Researcher: The target is bacterial methylmalonyl-CoA epimerase: MLALDHVGIAVRHLSDAARVYETLLGLTITERYELPAEGVRIAFVRSGAVDLEFLEPVGDGGPLATFLATRGPGLHHVAFRVPDLKAALAAAVAGGATPVEPAPRRGARGSLIAFLHPSTAGGVLVELVER

The starting antibody Fv, numbered sequentially along each chain, is: VH: QVQLVQSGAEVKKPGASVKVSCKASGYTFTDHGLNWMRQAPGQGLEWMGWINPNNGKATYADKFQGRVTFTLDTSISTAYMELSRLRSDDTAVYYCARDFDLLYSSTPDKWGQGTLVTVSS VL: DVVMTQSPLSLPVTLGQPASISCRSSQSLLSGFGKNYLHWYLQKPGQSPQLLIYLASIRAWGVPDRFSGSGSGTDFTLKISRVEAEDVGVYYCMQNLYLPDTFGQGTKLEIK

Backbone model:
């Protein structure tokens, strides 16, 4: 049984997320940081056991900026926690999913991750994370 | 200032085990993954694996699977690497290294000073 | 495992002259999100490795701008525009898109 780990949400500005989630909904931004070399600002909001991960592009280039330009702000990806990523990815591929990279890869904070391409995951970018 | 301070050099006989410690300071220990690498004398670097400090889950390179164990003591911000059934070709400097986080990845940025393990009969 | 091949393995250079190191991977290191997971490290004599360049082209904090990285996919280059005495050491490329993380053999840079 897979647990939802987080939901990634593309926004034009992190302040848009703060207005909705902090001011209107009374949730708390638990973490903010910036990856300027990668052209992104990030904020997390904890909702129960699940994080909302807000992604703001810095500058006009890159995949996140392209996402916003073509699809507008909104859901970017969903991430599910798995106990064994290698096994979970193999099962997903056997079931017809196309991974974005052909094998598990290093994620942040000592995690392992893999992404399933939206074309074979119902139009949604799916992340599998072992943490 | 981020520091990783490793335990001192060890001399071991073939068949023994060695446990190297890596004490972290200057950052929140559980916010960054921790790698173990080694470097045989006159040779290049080799990745042994890494450990998630939040849950203690380790990933090992296949070459070391079954001989190496990574553990943590988060109360003292310390990681350990234990290598068993030592052979002469395990003689190397062993490094711990903290991950620098990227958006969907990480890479080692801060390395310990290294621990020389010499395996000789 | 992804094999990383560096050339040259030995690089004697005159102070003040440029240097160039090549790194080739057996698989593409370009992720589905447009980043190349190729990094460069310098190990100075008697020291631990230090990060120089990450994501193929981004200088780590405090790294002089005479260092630059370029390339994409399977072919990558580290350049030093003017070699200084402090640049002596062994340069490693490393990939971490696919486990296990793998290093090139190293390029020893020396002042001749």
């Amino acid at each position: 049984m897979l647990a939802l780990d987080h939901v990634g949400i593309a926004v034009r500005h992190l302040s848009d997320a703060a207005r909705v989630y902090e001011t209107l909904l009374g949730l708390t931004i638990t973490e903010r940081y910036e990856l300027p070399a990668e052209g992104v600002r990030i904020a997390f909001v904890r909702s129960g056991a699940v994080d909302l991960e807000f992604l703001e592009p810095v500058g006009d280039g890159g995949p996140l900026a392209t996402f916003l330009a073509t699809r507008g702000p909104g859901l970017h990806h969903v991430a599910f926690r798995v106990p064994d990523l290698k096994a979970a990815l193999a099962a997903a591929v056997a079931g017809g999913a196309t991974p974005v990279e052909p094998a598990p890869r290093r994620g942040a904070r000592g995690s392992l991750i893999a992404f399933l391409h939206p074309s074979t995951a119902g139009g949604v970018l799916v992340e599998l994370v072992e943490r | 200032q981020v520091q990783l301070v490793q335990s001192g050099a060890e001399v071991k006989k073939p068949g023994a085990s060695v446990k190297v410690s890596c004490k972290a300071s200057g950052y929140t220990f559980t916010d960054h993954g921790l790698n173990w690498m080694r470097q045989a004398p006159g040779q290049g670097l080799e990745w042994m694996g890494w450990i998630n400090p939040n849950n203690g889950k380790a990933t090992y390179a296949d070459k070391f699977q079954g001989r190496v164990t990574f553990t943590l003591d988060t109360s003292i911000s310390t990681a350990y690497m234990e290598l068993s059934r030592l052979r002469s070709d395990d003689t190397a400097v062993y490094y711990c290294a903290r991950d620098f986080d990227l958006l969907y990845s990480s890479t080692p940025d801060k390395w310990g000073q290294g621990t020389l393990v010499t395996v000789s009969s | 495992d992804v094999v990383m091949t560096q050339s040259p393995l030995s690089l004697p250079v005159t102070l003040g002259q440029p240097a160039s190191i090549s790194c080739r991977s057996s698989q593409s290191l370009l992720s589905g999100f447009g980043k190349n997971y190729l990094h460069w490290y310098l190990q100075k004599p008697g020291q631990s490795p230090q990060l120089l360049i990450y994501l193929a082209s981004i200088r780590a904090w405090g790294v002089p701008d005479r260092f630059s990285g370029s390339g994409s996919g399977t072919d990558f280059t580290l350049k030093i525009s003017r070699v200084e005495a402090e640049d002596v050491g062994v340069y490693y490329c490393m990939q971490n898109l696919y486990l296990p993380d793998t290093f090139g053999q190293g390029t020893k840079l020396e002042i001749k």

Modeller: All structures and binding effects here are computed, not measured.

Researcher: The first candidate pairs H:Asn35→Leu in the heavy chain with L:Gly32→Arg in the light. The asparagine hydrogen-bonds to target Arg106, and the glycine backbone to target Glu101. How well is it predicted to bind?

Modeller: Far less well than the start, which remains our reference. No reliable complex emerges. Leucine cannot keep the side-chain hydrogen bond, and arginine may crowd the glycine's site, so either could be responsible.

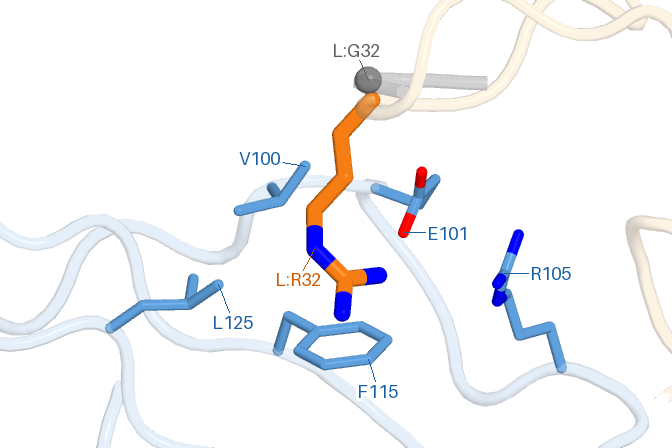
L:Gly32→Arg is overlaid on the earlier pose near target Glu101 and Arg105, with the old side chain gray, the new orange and target residues blue. Here and below, any dashes link polar atoms that lie close in one sampled model; the text counts only contacts that most of the models share.

Researcher: H:Pro53 grazes target Arg109, while L:Phe33 rests against target Phe115 and Leu125. True or false: with H:Pro53→Ile and L:Phe33→Gln, predicted binding falls below the reference.

Modeller: True, by a wide margin, and the binder's placement is uncertain. Glutamine may suit that hydrophobic patch poorly, or the heavy-chain loop may need its proline.

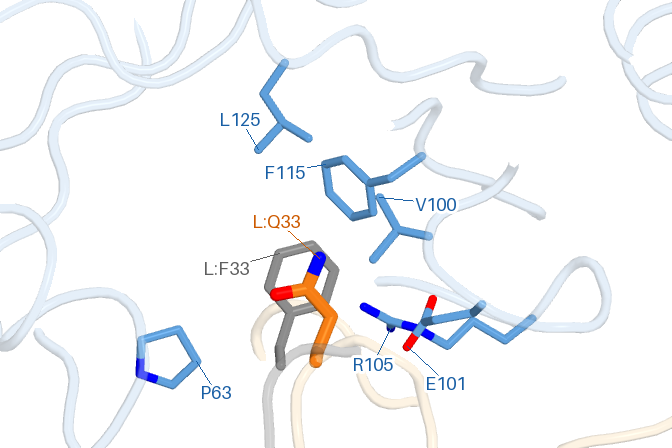
L:Phe33→Gln is shown with target Val100, Phe115 and Leu125.

Researcher: H:Gly33 lightly touches target Arg109 and Gly110. Tell me whether H:Gly33→His improves affinity.

Modeller: No, predicted affinity drops sharply. There are no dependable contacts to interpret, but a ring probably cannot fit so close to this target loop.

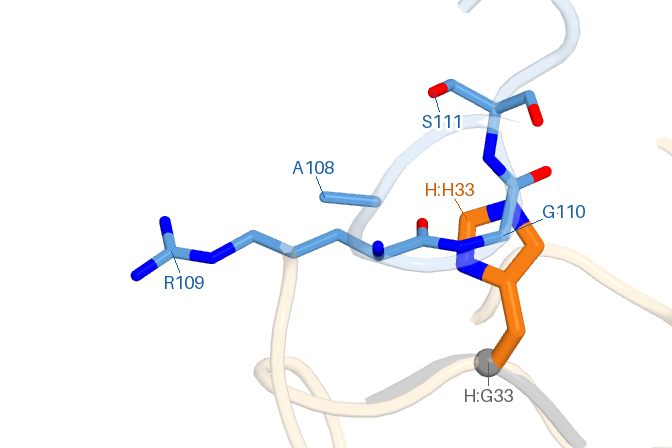
H:Gly33→His is overlaid on the earlier pose near target Arg109 and Gly110.

Researcher: Next, H:Gly33→Asn changes that same glycine, and L:Leu97→Pro replaces a leucine skimming target Glu101, Pro104 and Arg105. How well does this candidate bind?

Modeller: Much less well, by prediction, with no convincing docked arrangement. Even asparagine may be too large there, though proline could also distort the light-chain loop.

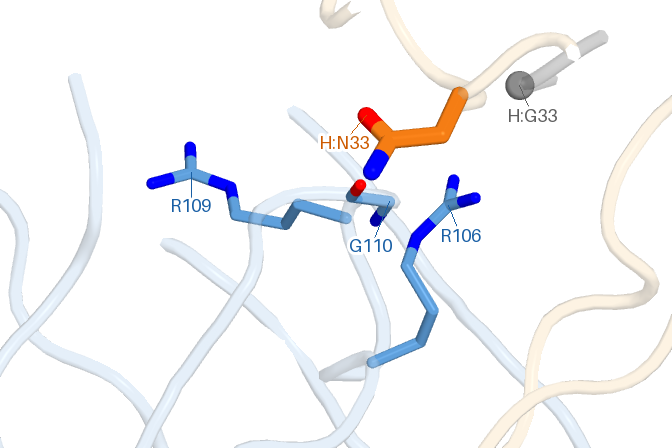
H:Gly33→Asn is shown with target Arg106, Arg109 and Gly110.

Researcher: H:Tyr104 lies against target His77 and Phe115, its backbone hydrogen-bonded to target Arg105. True or false: H:Tyr104→Met, with L:Leu97→Met at that loosely engaged leucine, weakens binding.

Modeller: False; predicted binding improves, and this becomes the reference. H:Met104 keeps the backbone bond and target Phe115 but gives up His77. L:Met97 settles against target Glu101 and L:Phe33 gains target Val100, while H:Leu103 loses target Ile42. Flexible methionines may fit the surface more easily, but neither can be credited alone.

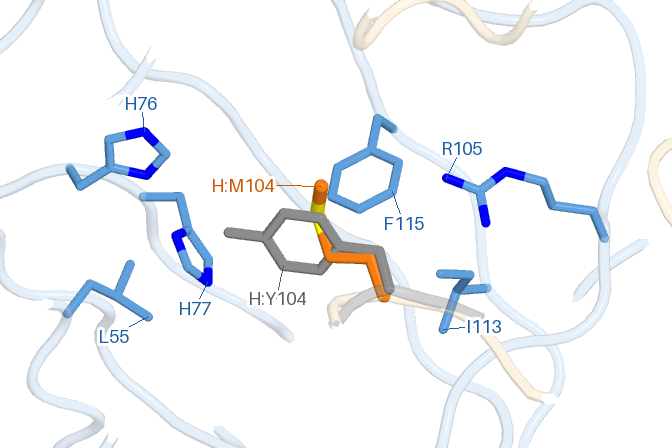
H:Tyr104→Met is shown with target His77, Arg105 and Phe115.

Researcher: H:Asn52 contacts target Gly110, and L:Tyr98 contacts target Pro102. Do H:Asn52→Asp and L:Tyr98→Pro improve affinity?

Modeller: No, computed affinity drops. The aspartate still meets target Gly110, but the proline only brushes target Pro104. Losing the tyrosine's ring packing is a plausible cause, as is adding a charge at the interface.

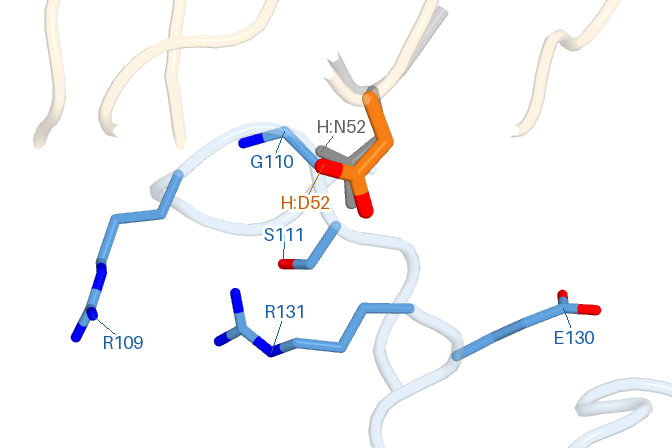
H:Asn52→Asp is shown with target Gly110, Glu130 and Arg131.

Researcher: H:Leu103 touches target Val40 and makes a backbone hydrogen bond to target Glu38. After H:Leu103→Phe, how well does the antibody bind?

Modeller: Better, the prediction says, making this the reference. Phenylalanine keeps those contacts and reaches target Ile42 and Leu55, so the larger ring probably fills this hydrophobic pocket more completely. L:Lys35 also gains a salt bridge to target Glu38 and a hydrogen bond to its backbone.

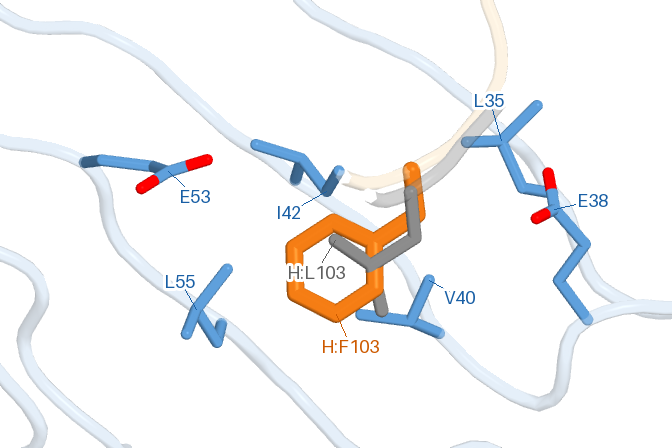
H:Leu103→Phe is shown with target Val40, Ile42 and Leu55.

Researcher: H:Trp50 covers target Arg106, Gly110, Ser111 and Leu112, while H:Met104 meets target Arg105 and Phe115. True or false: H:Trp50→Thr with H:Met104→Tyr weakens binding.

Modeller: True, the predicted loss is large. Threonine retains only target Arg106. Tyrosine keeps methionine's contacts, adds packing with target Glu53 and Ile113, and hydrogen-bonds to target Glu53 and His77. Meanwhile H:Asp101 and L:Phe33 lose some packing. The missing tryptophan may outweigh whatever tyrosine adds.

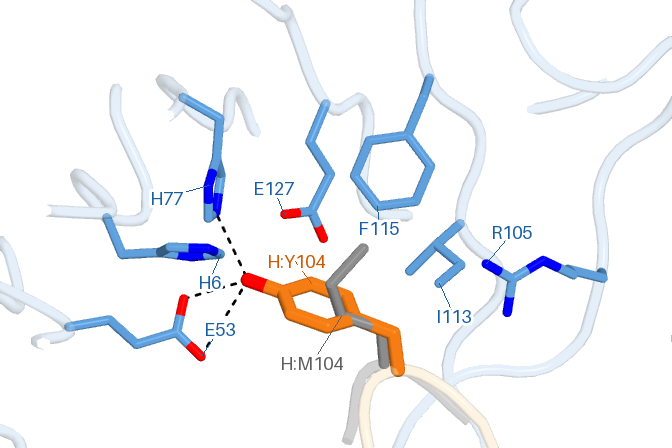
H:Met104→Tyr is shown with target Glu53, His77, Ile113 and Phe115.

Researcher: Tell me whether H:Trp50→Thr alone, over that same stretch of target, improves affinity.

Modeller: No, modelled affinity again falls steeply, so this substitution is harmful by itself. Threonine reaches only target Arg106, and contacts elsewhere go too, including L:Lys35's salt bridge. The broad indole likely gives the target loop a platform that threonine cannot supply.

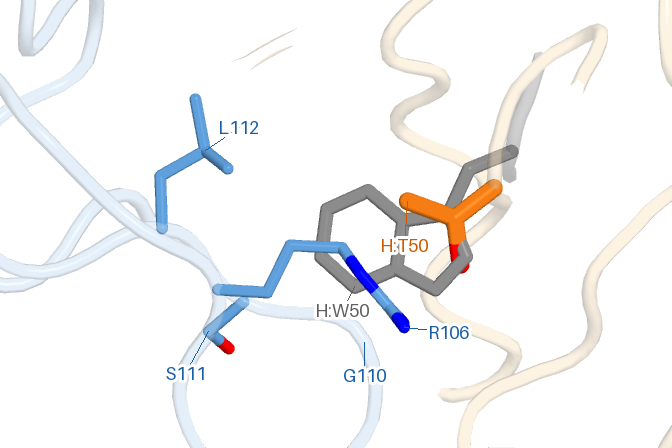
H:Trp50→Thr is shown with target Arg106, Gly110, Ser111 and Leu112.

Researcher: H:Ser105 makes glancing contact with target Arg105 through Ala108. How does binding fare after H:Ser105→Lys?

Modeller: It is expected to be far weaker, and the complex cannot be placed reliably. A long, positive side chain probably meets both crowding and repulsion beside the target's arginines.

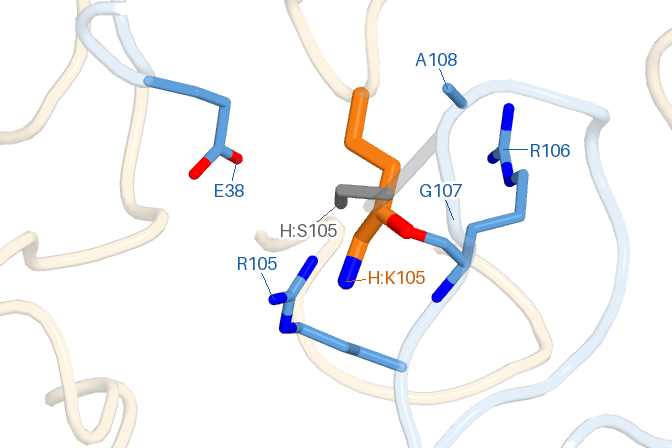
H:Ser105→Lys is shown with target Arg105, Arg106, Gly107 and Ala108.

Researcher: H:Ser105→Gly changes that serine, while H:Met104→Trp replaces the methionine at target Arg105 and Phe115. True or false: this candidate binds less well than the reference.

Modeller: False; it is predicted to bind better and becomes the reference. Tryptophan preserves methionine's contacts and adds target His77, Ile113 and Glu127, hydrogen-bonding to the last. Glycine forms a backbone-to-backbone hydrogen bond with target Ala108. L:Met97 gains target Arg105, while L:Phe33 loses target Glu101. The indole may fill the cavity while glycine lets the loop draw closer, though their contributions are not separated.

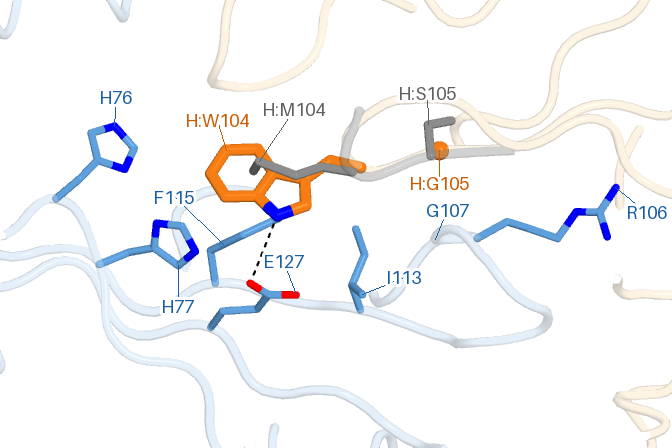
H:Met104→Trp and H:Ser105→Gly are shown with target His77, Gly107, Ile113, Phe115 and Glu127.

Researcher: H:Gly105 now bonds to target Ala108, and L:Ile58 leans on target Ala37 and Glu38. Do H:Gly105→Ile and L:Ile58→Tyr improve affinity?

Modeller: No, predicted affinity drops greatly, leaving no trustworthy arrangement. Branched isoleucine, like lysine earlier, may be too bulky there, but the tyrosine could contribute.

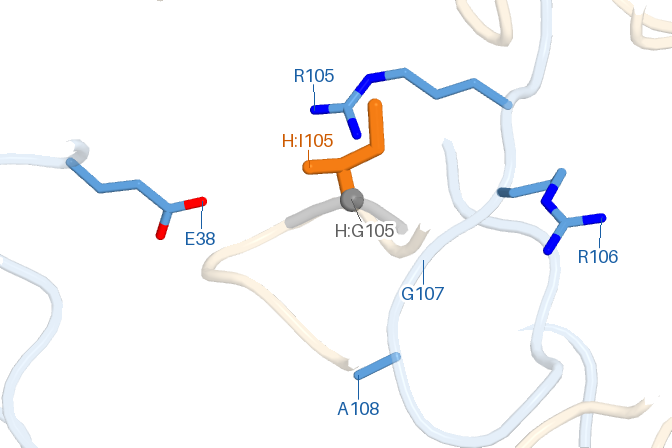
H:Gly105→Ile is shown with target Arg106, Gly107 and Ala108.

Researcher: Target Arg106 has a hydrogen bond with H:Asn35 and a salt bridge with H:Asp99. After H:Asn35→Tyr and H:Asp99→Gln, how well does the antibody bind?

Modeller: Far less well in the prediction, which finds no clear binding mode. Glutamine removes a complementary charge and tyrosine adds bulk, and either might spoil the arginine's pocket.

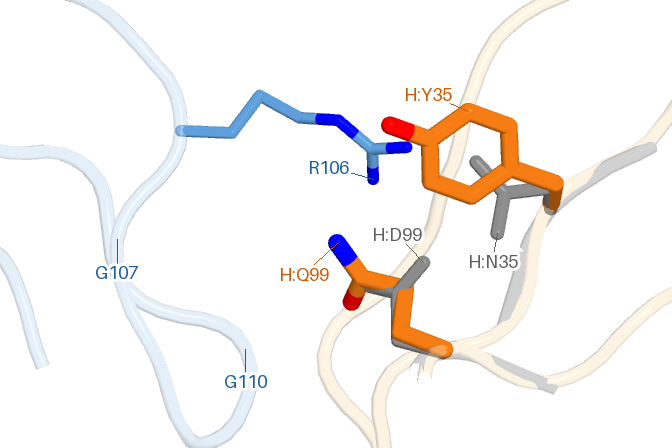
H:Asn35→Tyr and H:Asp99→Gln are overlaid on the earlier pose near target Arg106.

Researcher: H:Phe103 nestles against target Val40, Ile42 and Leu55, and both its backbone and L:Lys35 hydrogen-bond to target Glu38. True or false: H:Phe103→Pro with L:Lys35→Gln weakens binding.

Modeller: True, computed binding is weaker. Proline contacts target Tyr33, Leu35 and Ile42, glutamine rests on target Glu38, and those hydrogen bonds disappear. H:Trp104 trades target His77 and Ile113 for Leu55. Proline lacks a backbone NH and probably reshapes the loop, at a cost that new contacts elsewhere do not repay.

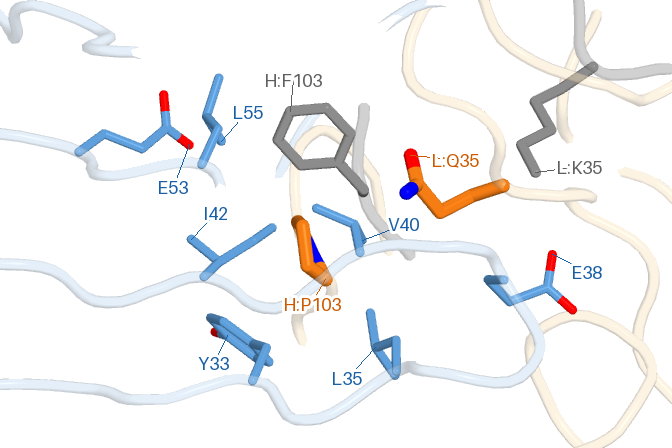
H:Phe103→Pro and L:Lys35→Gln are shown with target Tyr33, Leu35, Glu38 and Ile42.

Researcher: H:Phe103→Tyr alters the same pocket residue, and L:Tyr37→Glu replaces a tyrosine that lies along target Arg105 and hydrogen-bonds to it. Does affinity improve?

Modeller: No, expected affinity is much lower, and the geometry is unresolved. The added hydroxyl may not suit the hydrophobic pocket, or glutamate's charge may be a poor replacement for a ring against arginine.

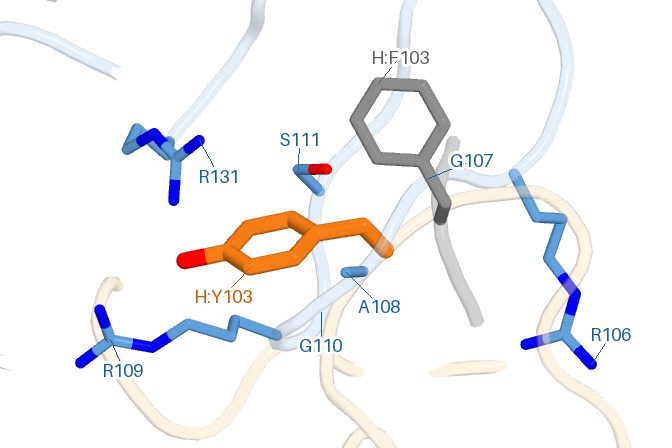
H:Phe103→Tyr is overlaid on the earlier pose, with target Arg106 through Ser111 drawn.

Researcher: How well does the antibody bind with H:Phe103→Pro alone, replacing the ring at target Val40, Ile42 and Leu55?

Modeller: Far less well than the reference, by prediction. Proline touches only target Leu35 and Glu38, without the backbone bond. L:Lys35 and L:Tyr37 lose their hydrogen bonds, although L:Tyr54 gains one to target Glu38. Vacating the pocket probably hurts, but the contacts do not clearly explain why the loss is milder alongside L:Lys35→Gln.

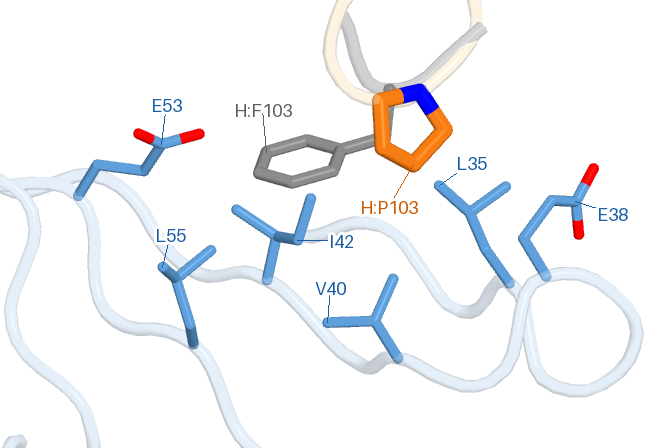
H:Phe103→Pro is shown with target Leu35, Glu38, Val40 and Ile42.

Researcher: H:Lys57 forms a salt bridge with target Glu130 and a hydrogen bond to the backbone of target Pro83. True or false: H:Lys57→His weakens binding.

Modeller: True, predicted binding is far weaker, with no credible complex. Histidine is shorter and mostly uncharged, so it probably cannot maintain those interactions.

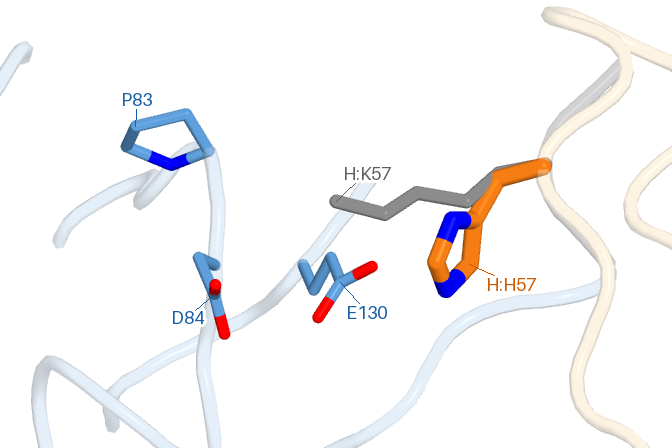
H:Lys57→His is overlaid on the earlier pose near target Pro83, Asp84 and Glu130.

Researcher: Which design is best overall?

Modeller: The one carrying H:Leu103→Phe, H:Tyr104→Trp, H:Ser105→Gly and L:Leu97→Met. It is predicted to bind far better than the start, with a confidently modelled interface. Its sequence is: VH: QVQLVQSGAEVKKPGASVKVSCKASGYTFTDHGLNWMRQAPGQGLEWMGWINPNNGKATYADKFQGRVTFTLDTSISTAYMELSRLRSDDTAVYYCARDFDLFWGSTPDKWGQGTLVTVSS VL: DVVMTQSPLSLPVTLGQPASISCRSSQSLLSGFGKNYLHWYLQKPGQSPQLLIYLASIRAWGVPDRFSGSGSGTDFTLKISRVEAEDVGVYYCMQNMYLPDTFGQGTKLEIK

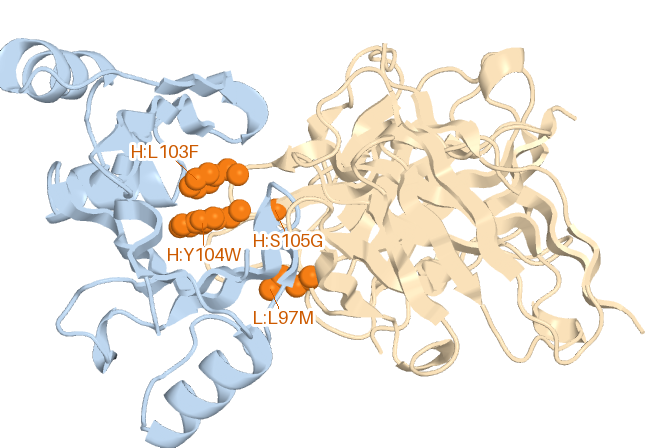
The final complex is shown with the target pale blue, the binder pale orange and side chains that differ from the start as orange spheres.

Researcher: What does this target want from a binder?

Modeller: The predictions favor large aromatics followed by glycine in the third heavy-chain loop: H:Phe103 against target Val40, Ile42 and Leu55, H:Trp104 among target His77, Ile113, Phe115 and Glu127, and H:Gly105 beside target Ala108. They also favor H:Trp50's broad ring and H:Lys57's long, positive side chain.

Evidence from paired substitutions is less direct, but supports keeping polar H:Asn35 and acidic H:Asp99 around target Arg106, flexible L:Met97, and aromatic L:Phe33, L:Tyr37 and L:Tyr98. The predictions argue against adding bulk at H:Gly33 or H:Gly105, replacing H:Phe103 with proline, or shortening H:Trp50 or H:Lys57.